# Side-chain replacements in a minibinder against ribosomal protein uL23

A phenylalanine that offers both its ring and its strand backbone to a partner marks this site on large ribosomal subunit protein uL23 from Caldivirga maquilingensis. The binder is a 92-residue miniprotein. All structures and outcomes here are computed predictions, untested by experiment.

Target sequence: MSTQPIITRFVLTEKAIRLAEKENTLTIVVPRSVNKKVIKDYVEKAYKVKVIDVRTLITMEGEKKAYVRLSSENNAIELLTNLGLL

Starting binder: QPYPVEYGEGPGDALFRLNFLARLLREKLEGKGFPPELFRKLRAFERKARRLRREVERIRGLRGERRAVERAIVADARREFRAILEEARAAQ

Predicted structure:
Amino acid sequence: MSTQPIITRFVLTEKAIRLAEKENTLTIVVPRSVNKKVIKDYVEKAYKVKVIDVRTLITMEGEKKAYVRLSSENNAIELLTNLGLL
Amino acid sequence: QPYPVEYGEGPGDALFRLNFLARLLREKLEGKGFPPELFRKLRAFERKARRLRREVERIRGLRGERRAVERAIVADARREFRAILEEARAAQ
Repeated sequence: MSTQPIITRFVLTEKAIRLAEKENTLTIVVPRSVNKKVIKDYVEKAYKVKVIDVRTLITMEGEKKAYVRLSSENNAIELLTNLGLL
Repeated sequence: QPYPVEYGEGPGDALFRLNFLARLLREKLEGKGFPPELFRKLRAFERKARRLRREVERIRGLRGERRAVERAIVADARREFRAILEEARAAQ
């Protein structure tokens, strides 16, 4: 365990799956204290992908939801499948 | 499963996922010499899952009995998809 995991969970609702398929975008939940740069660096290193955009919002439950768009050289659905999440 | 995952919580979301997974499987198997009847079963299952999703999303007013029926619908759909998946694995 060389790096502390920052992803609380993956979101695979219908909307999240459509974003992954249509926008090449992962939807994850992270702690509120984690900023966009930390999210980008972690996802790139952990999954060996290139991240071109990270957007965040605070949910009604007080958690930070992140939308992580991957470069076209990577496939978000393929990543989720390889992780065994789909 | 190595990570916690938040899925949609309703039977409609479950049927959406089954429809999506069936499409992914059909696309993954295309062009690899799998039997044509397997693709017919997958396409039929995709249509069925989409139809069942619309039905469960339309049903209102039922309480515990509705949830039991919905759970049964999802359970049956999962069993059907699993059978198709095993057929695909056996044909490899």

The binder's opening loop follows the target strand, with Pro4 and Glu6 making backbone hydrogen bonds to target Phe10, and Glu6 also to target Leu12. Its first helix lays Phe16, Phe20, Leu21 and Leu24 across a patch that includes target Ile17, Ile77 and Leu86. Binder Arg23 and Arg53 form salt bridges with target Glu21 and Glu14, respectively. Each step makes replacements in the incumbent, the best binder so far.

## Step 1: Glu6 to Leu, Gly8 to Asp, Phe20 to Asp

This variant scores far below the starting design, which remains the incumbent. It cannot be placed reliably on the target. Leucine cannot keep Glu6's salt bridge to target Arg9, and aspartate brings charge to where Phe20 meets target Ile17, Ile77 and Leu86. Either could be costly, as could losing the flexible loop glycine.

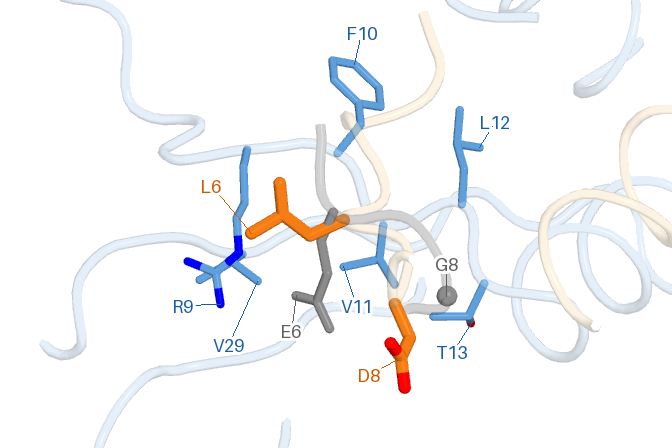
Glu6 to Leu and Gly8 to Asp on the earlier pose near target Arg9 to Thr13, with old side chains gray, new ones orange and target residues blue. The close-ups each come from a single predicted structure, whose polar contacts are dashed; the description keeps to bonds found in a majority of the models.

## Step 2: Pro4 to Asp, Glu6 to Asp, Arg53 to Asn

These replacements score about level with the incumbent and are not adopted. Both aspartates keep the loop's backbone hydrogen bonds, but the salt bridges to target Arg9 and Glu14 disappear. Those bridges seem dispensable, although new hydrogen bonds from binder Tyr3 to target Tyr47 and binder Asp13 to the target Glu14 backbone may compensate.

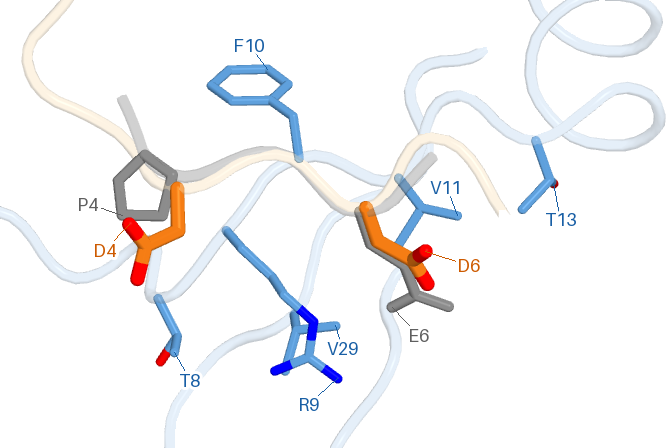
Glu6 to Asp and Pro4 to Asp beside target Arg9, Phe10 and Val11.

## Step 3: Gly8 to Ile, Asp13 to Asn, Phe16 to His

The combination is far inferior by the score, and its placement is uncertain. Binder Phe16 normally rests against target Glu14, Ile17 and Arg18. A smaller, more polar histidine may cover them poorly, though its effect is not isolated.

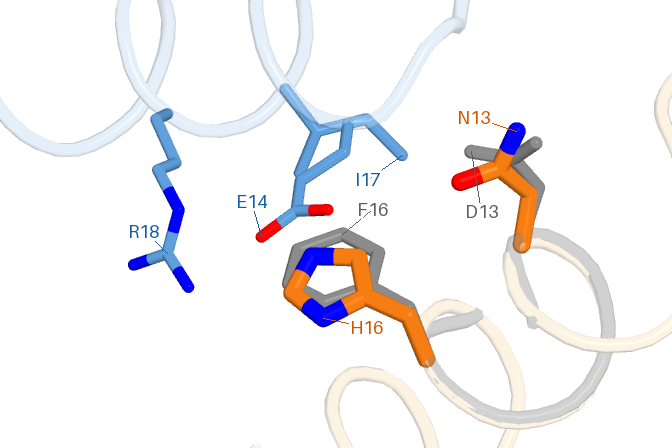
Phe16 to His and Asp13 to Asn on the earlier pose, with target Glu14, Ile17 and Arg18.

## Step 4: Tyr3 to Phe, Gly8 to Ser, Phe20 to Val

Together these are expected to hurt greatly. No dependable pose emerges. Binder position 3 loses only a hydroxyl, so likelier causes are the lost glycine or a valine too short to span target Ile17 and Ile77.

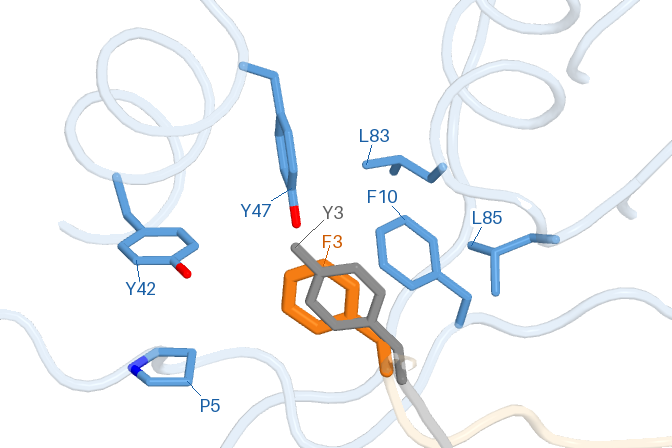
Tyr3 to Phe among target Phe10, Tyr47 and Leu85.

## Step 5: Val5 to Ala, Arg53 to His

This pair scores far below the incumbent and yields no trustworthy complex. Alanine shortens the loop side chain lying against target Leu12, while histidine is unlikely to keep the bridge to target Glu14. Since step 2 tolerates losing that bridge, suspicion leans toward the alanine.

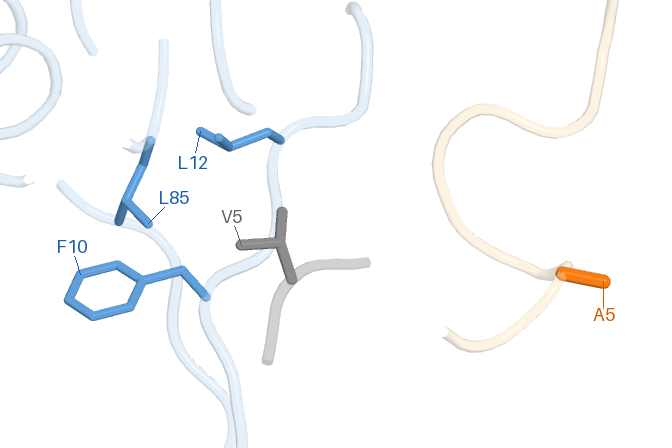
Val5 to Ala on the earlier pose, near target Phe10, Leu12 and Leu85.

## Step 6: Pro4 to Ala, Tyr7 to Glu

By the score this variant is inferior, and its binding mode is unresolved. Binder Tyr7 leans on target Leu12 and hydrogen-bonds to the target Leu85 backbone. Glutamate probably suits that nonpolar setting poorly, and removing proline may loosen the loop.

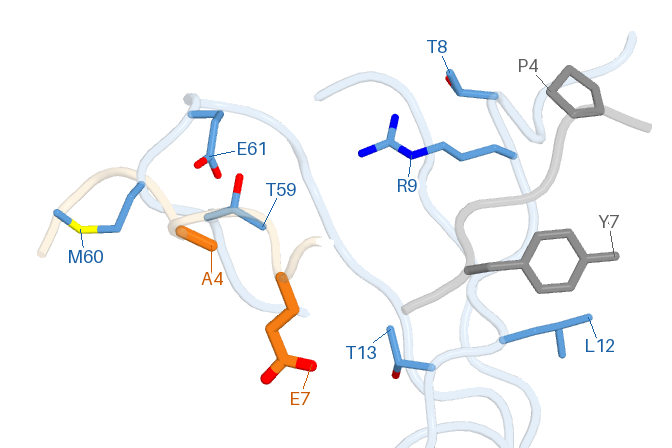
Tyr7 to Glu and Pro4 to Ala on the earlier pose, near target Arg9 and Leu12.

## Step 7: Pro2 to Ile, Phe20 to Ala

The result is far inferior by the score, with no reliable placement. Binder Pro2 only grazes target Leu83, so stripping the Phe20 ring from the hydrophobic patch is the more plausible cause.

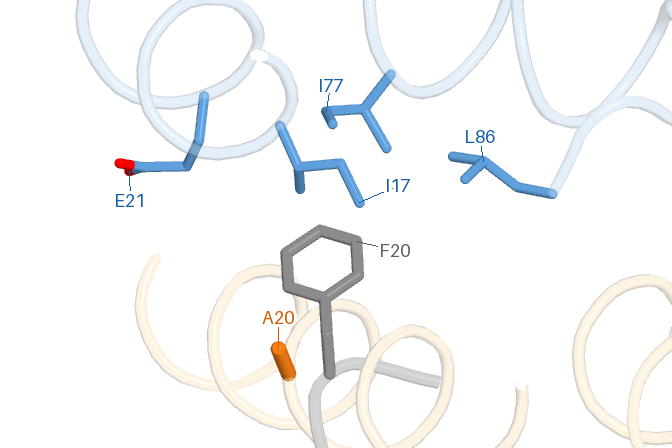
Phe20 to Ala facing target Ile17, Glu21, Ile77 and Leu86.

## Step 8: Val5 to Leu, Phe20 to Tyr

These replacements are expected to hurt. The pose is uncertain, but leucine may crowd target Leu12, or tyrosine's hydroxyl may lack a partner between target Ile17 and Ile77.

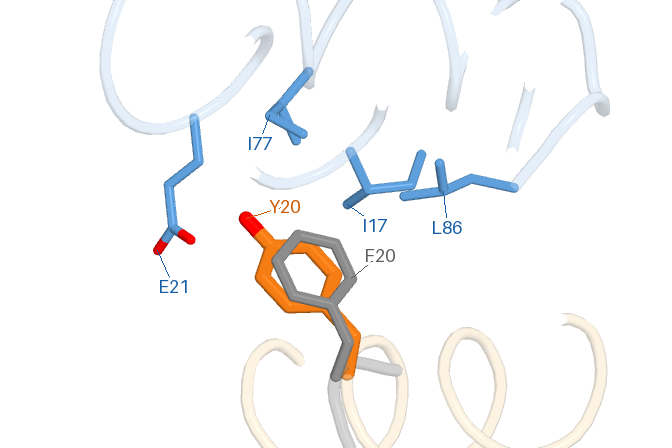
Phe20 to Tyr beside target Ile17, Glu21, Ile77 and Leu86.

## Step 9: Tyr3 to Phe, Asp13 to Glu

This pair scores above the starting design and becomes the incumbent. Binder Phe3 stays against target Phe10 and trades target Leu85 for Tyr47. In the first helix, the longer Glu13 now rests on target Glu14 and hydrogen-bonds to its backbone, despite their like charges. Either the aromatic packing or the added reach could explain the gain.

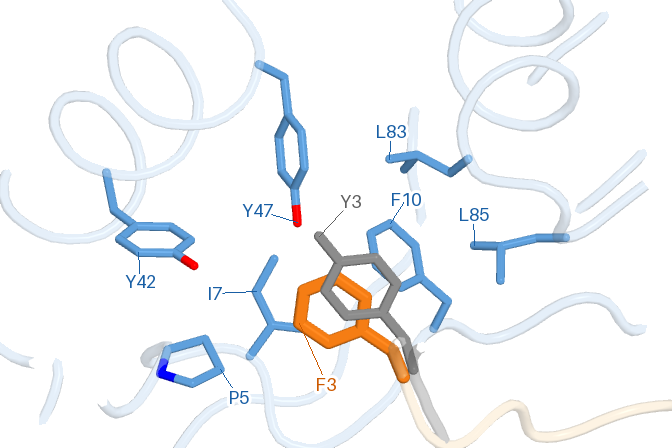
Tyr3 to Phe with target Ile7, Phe10, Tyr47 and Leu85.

## Step 10: Pro4 to Leu, Glu6 to Ile

The variant scores below the new incumbent. The backbone hydrogen bonds survive and both new side chains touch target Arg9, but the salt bridge to it is gone. Given that aspartates are tolerated here, this stretch may prefer acidic groups to greasy ones beside the arginine.

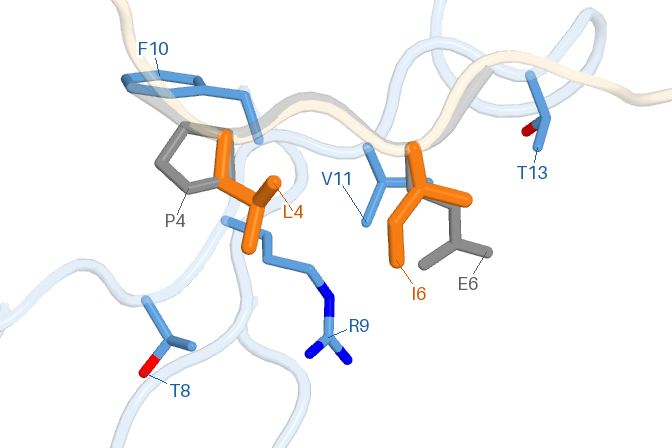
Glu6 to Ile and Pro4 to Leu along target Arg9, Phe10 and Val11.

## Step 11: Gln1 to Leu, Val5 to Leu, Arg23 to Lys

These three are expected to hurt considerably. Binder position 1 lets go of target Leu85, Leu5 reaches it while keeping target Leu12, and Lys23 preserves the bridge to target Glu21. Such modest changes do not explain so large a drop.

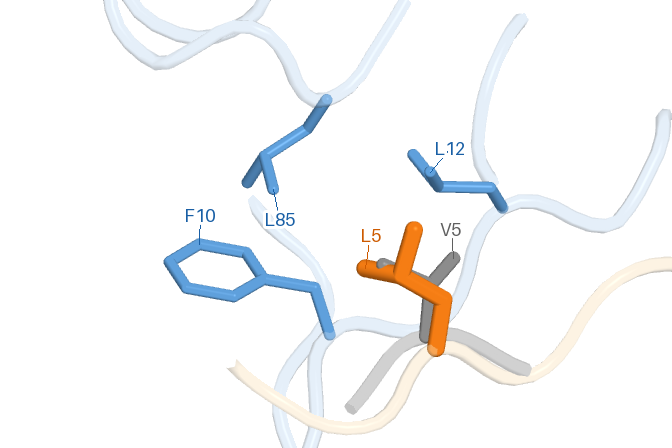
Val5 to Leu near target Phe10, Leu12 and Leu85.

## Step 12: Phe39 to Val, Glu55 to Arg, Glu65 to Asp

This set is superior by the score and is carried forward. Binder positions 39 and 55 lie in the second helix and 65 in a loop, and none holds a steady target contact before or after. The contacts offer no explanation; an effect on the binder's own fold or charge is possible.

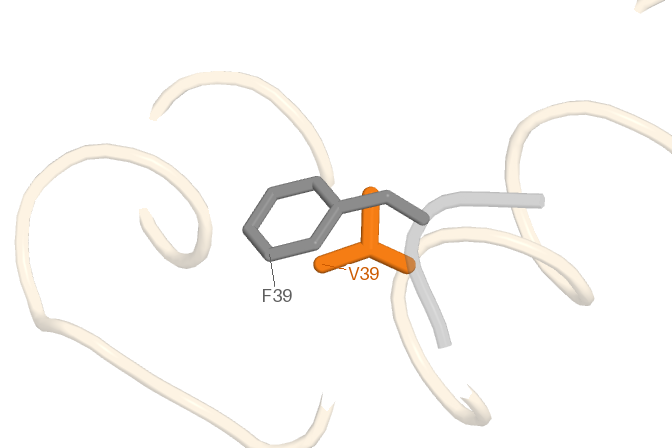
Phe39 to Val, with no target residue near enough to draw.

## Step 13: Glu6 to Gln, Tyr7 to Glu

The pair scores far below the incumbent and cannot be positioned with confidence. Glutamine removes the charge facing target Arg9, and glutamate removes the ring against target Leu12. This echoes steps 6 and 10 without separating the two effects.

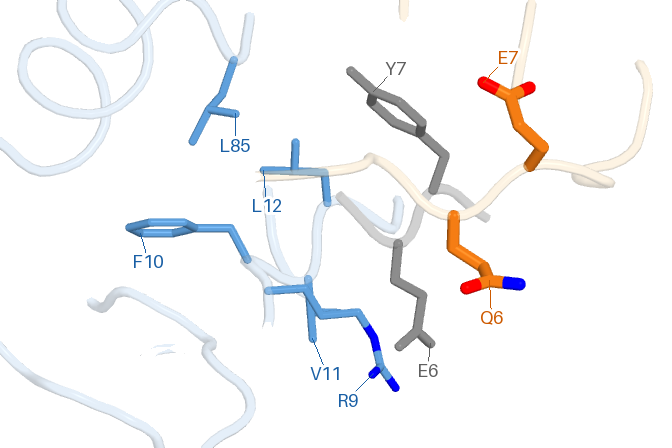
Glu6 to Gln and Tyr7 to Glu near target Arg9, Leu12 and Leu85.

## Step 14: Glu13 to Lys, Phe16 to Asn

By the score, this variant is far inferior. No credible pose is found, although lysine might seem a natural partner for target Glu14. Any attraction may be outweighed by losing Glu13's hydrogen bond to the target backbone or Phe16's cover over target Ile17.

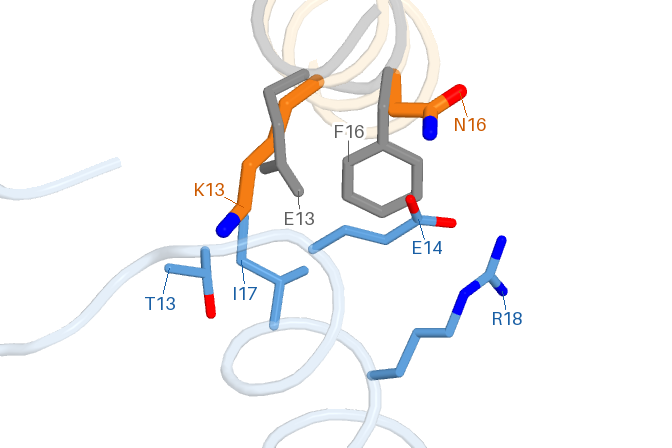
Phe16 to Asn and Glu13 to Lys on the earlier pose, with target Thr13, Glu14, Ile17 and Arg18.

## Step 15: Phe3 to Pro, Arg66 to Ser

These replacements are expected to help, and both join the incumbent. Where binder Phe3 touches target Ile7 and Phe10, proline touches Phe10 and Leu85. Binder Val5 also gains target Leu85, Tyr7 recovers its hydrogen bond to that residue's backbone, and Glu13 reaches target Thr13. Proline may stiffen the loop in a fitting shape, but Ser66, in the third helix and without steady target contact, could contribute.

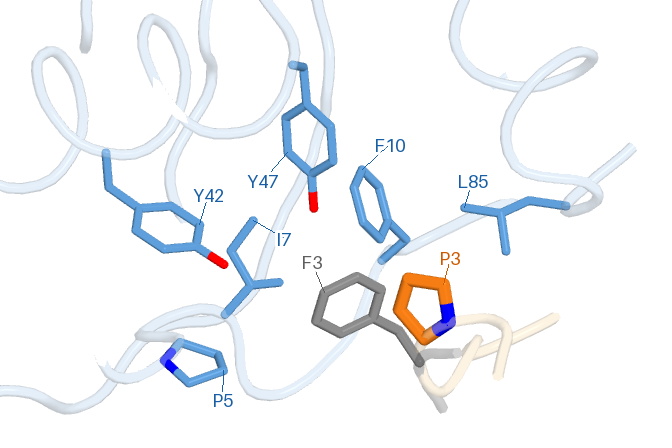
Phe3 to Pro among target Ile7, Phe10, Tyr47 and Leu85.

## Step 16: Phe16 to Arg, Arg53 to Lys

This variant scores far below the incumbent. Binder Arg16 exchanges broad packing for a salt bridge to target Glu14, which Lys53 no longer contacts. The pose shifts: binder Arg17 moves onto target Leu12 and Ile17, while Glu6 and Tyr7 lose their hold on Leu12. The Phe16 ring may therefore help keep helix and loop seated together.

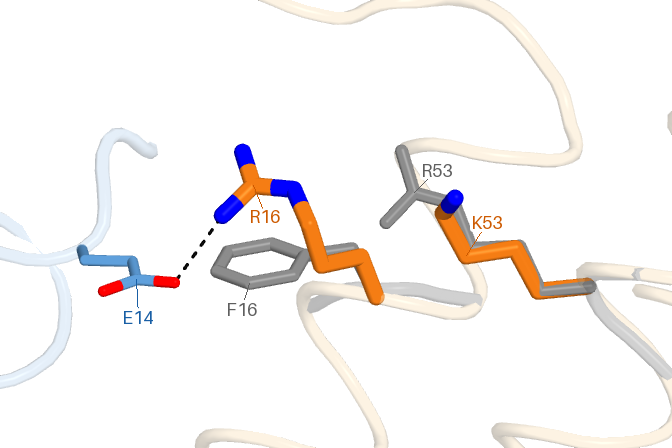
Phe16 to Arg and Arg53 to Lys near target Glu14, with the old binder laid onto the new pose.

## Step 17: Phe20 to Met, Leu24 to Met, Arg53 to Gln

The combination is expected to hurt severely. Both methionines touch target Leu86 and abandon Ile77, and binder Phe16 loses target Arg18. Gln53 makes a hydrogen bond to target Glu14 in place of the salt bridge, while binder Arg50 and Glu57 approach like charges on the target. Hydrophobicity without the same shape may be insufficient, though the charge changes could also matter.

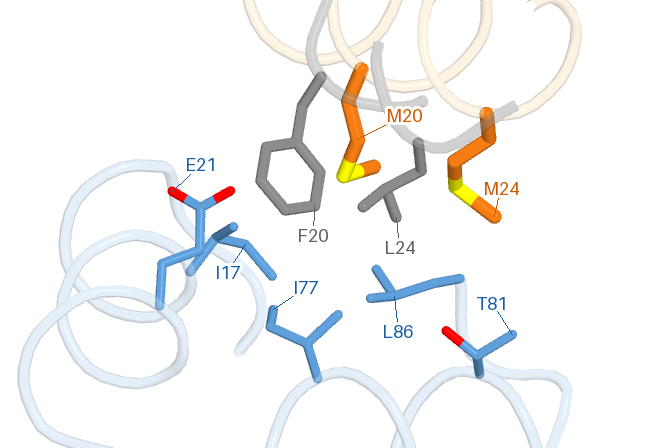
Phe20 to Met and Leu24 to Met facing target Ile17, Ile77 and Leu86.

## The resulting design and the target's preferences

The best design comes from step 15. It scores far above the start and has a confidently predicted interface. It carries Tyr3 to Pro, Asp13 to Glu, Phe39 to Val, Glu55 to Arg, Glu65 to Asp and Arg66 to Ser.

Final binder: QPPPVEYGEGPGEALFRLNFLARLLREKLEGKGFPPELVRKLRAFERKARRLRRRVERIRGLRGDSRAVERAIVADARREFRAILEEARAAQ

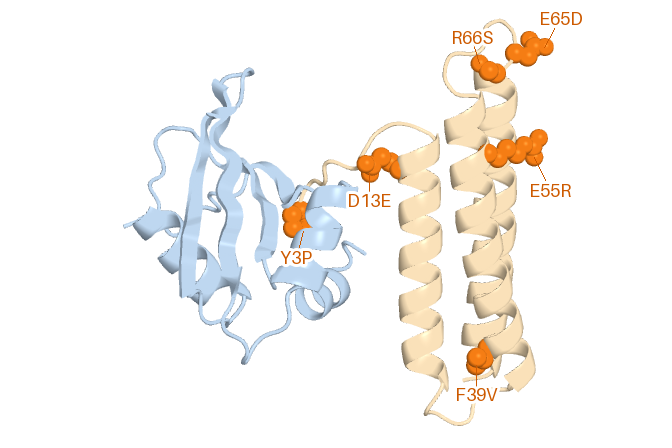
The final complex, with the target pale blue, the binder pale orange and side chains that differ from the start as orange spheres.

The predictions favor a binder loop whose positions 4 and 6 pair with the target backbone at Phe10 and Leu12. Binder Pro3, Val5 and Tyr7 supply packing around target Phe10, Leu12 and Leu85, and an acidic residue is preferred at position 6. On the first helix, they favor Glu13 reaching the target Glu14 backbone, phenylalanines at 16 and 20 over target Ile17, and leucines at 21 and 24 against target Leu86 and Ile77. Binder Arg23 and Arg53 add salt bridges, though the latter appears negotiable.

Because every step combines replacements, these preferences are inferences. The pattern argues against replacing binder Phe16 or Phe20 with small, polar or flexible side chains, resizing Val5, neutralizing position 6, putting an acid at 7, or giving up Gly8.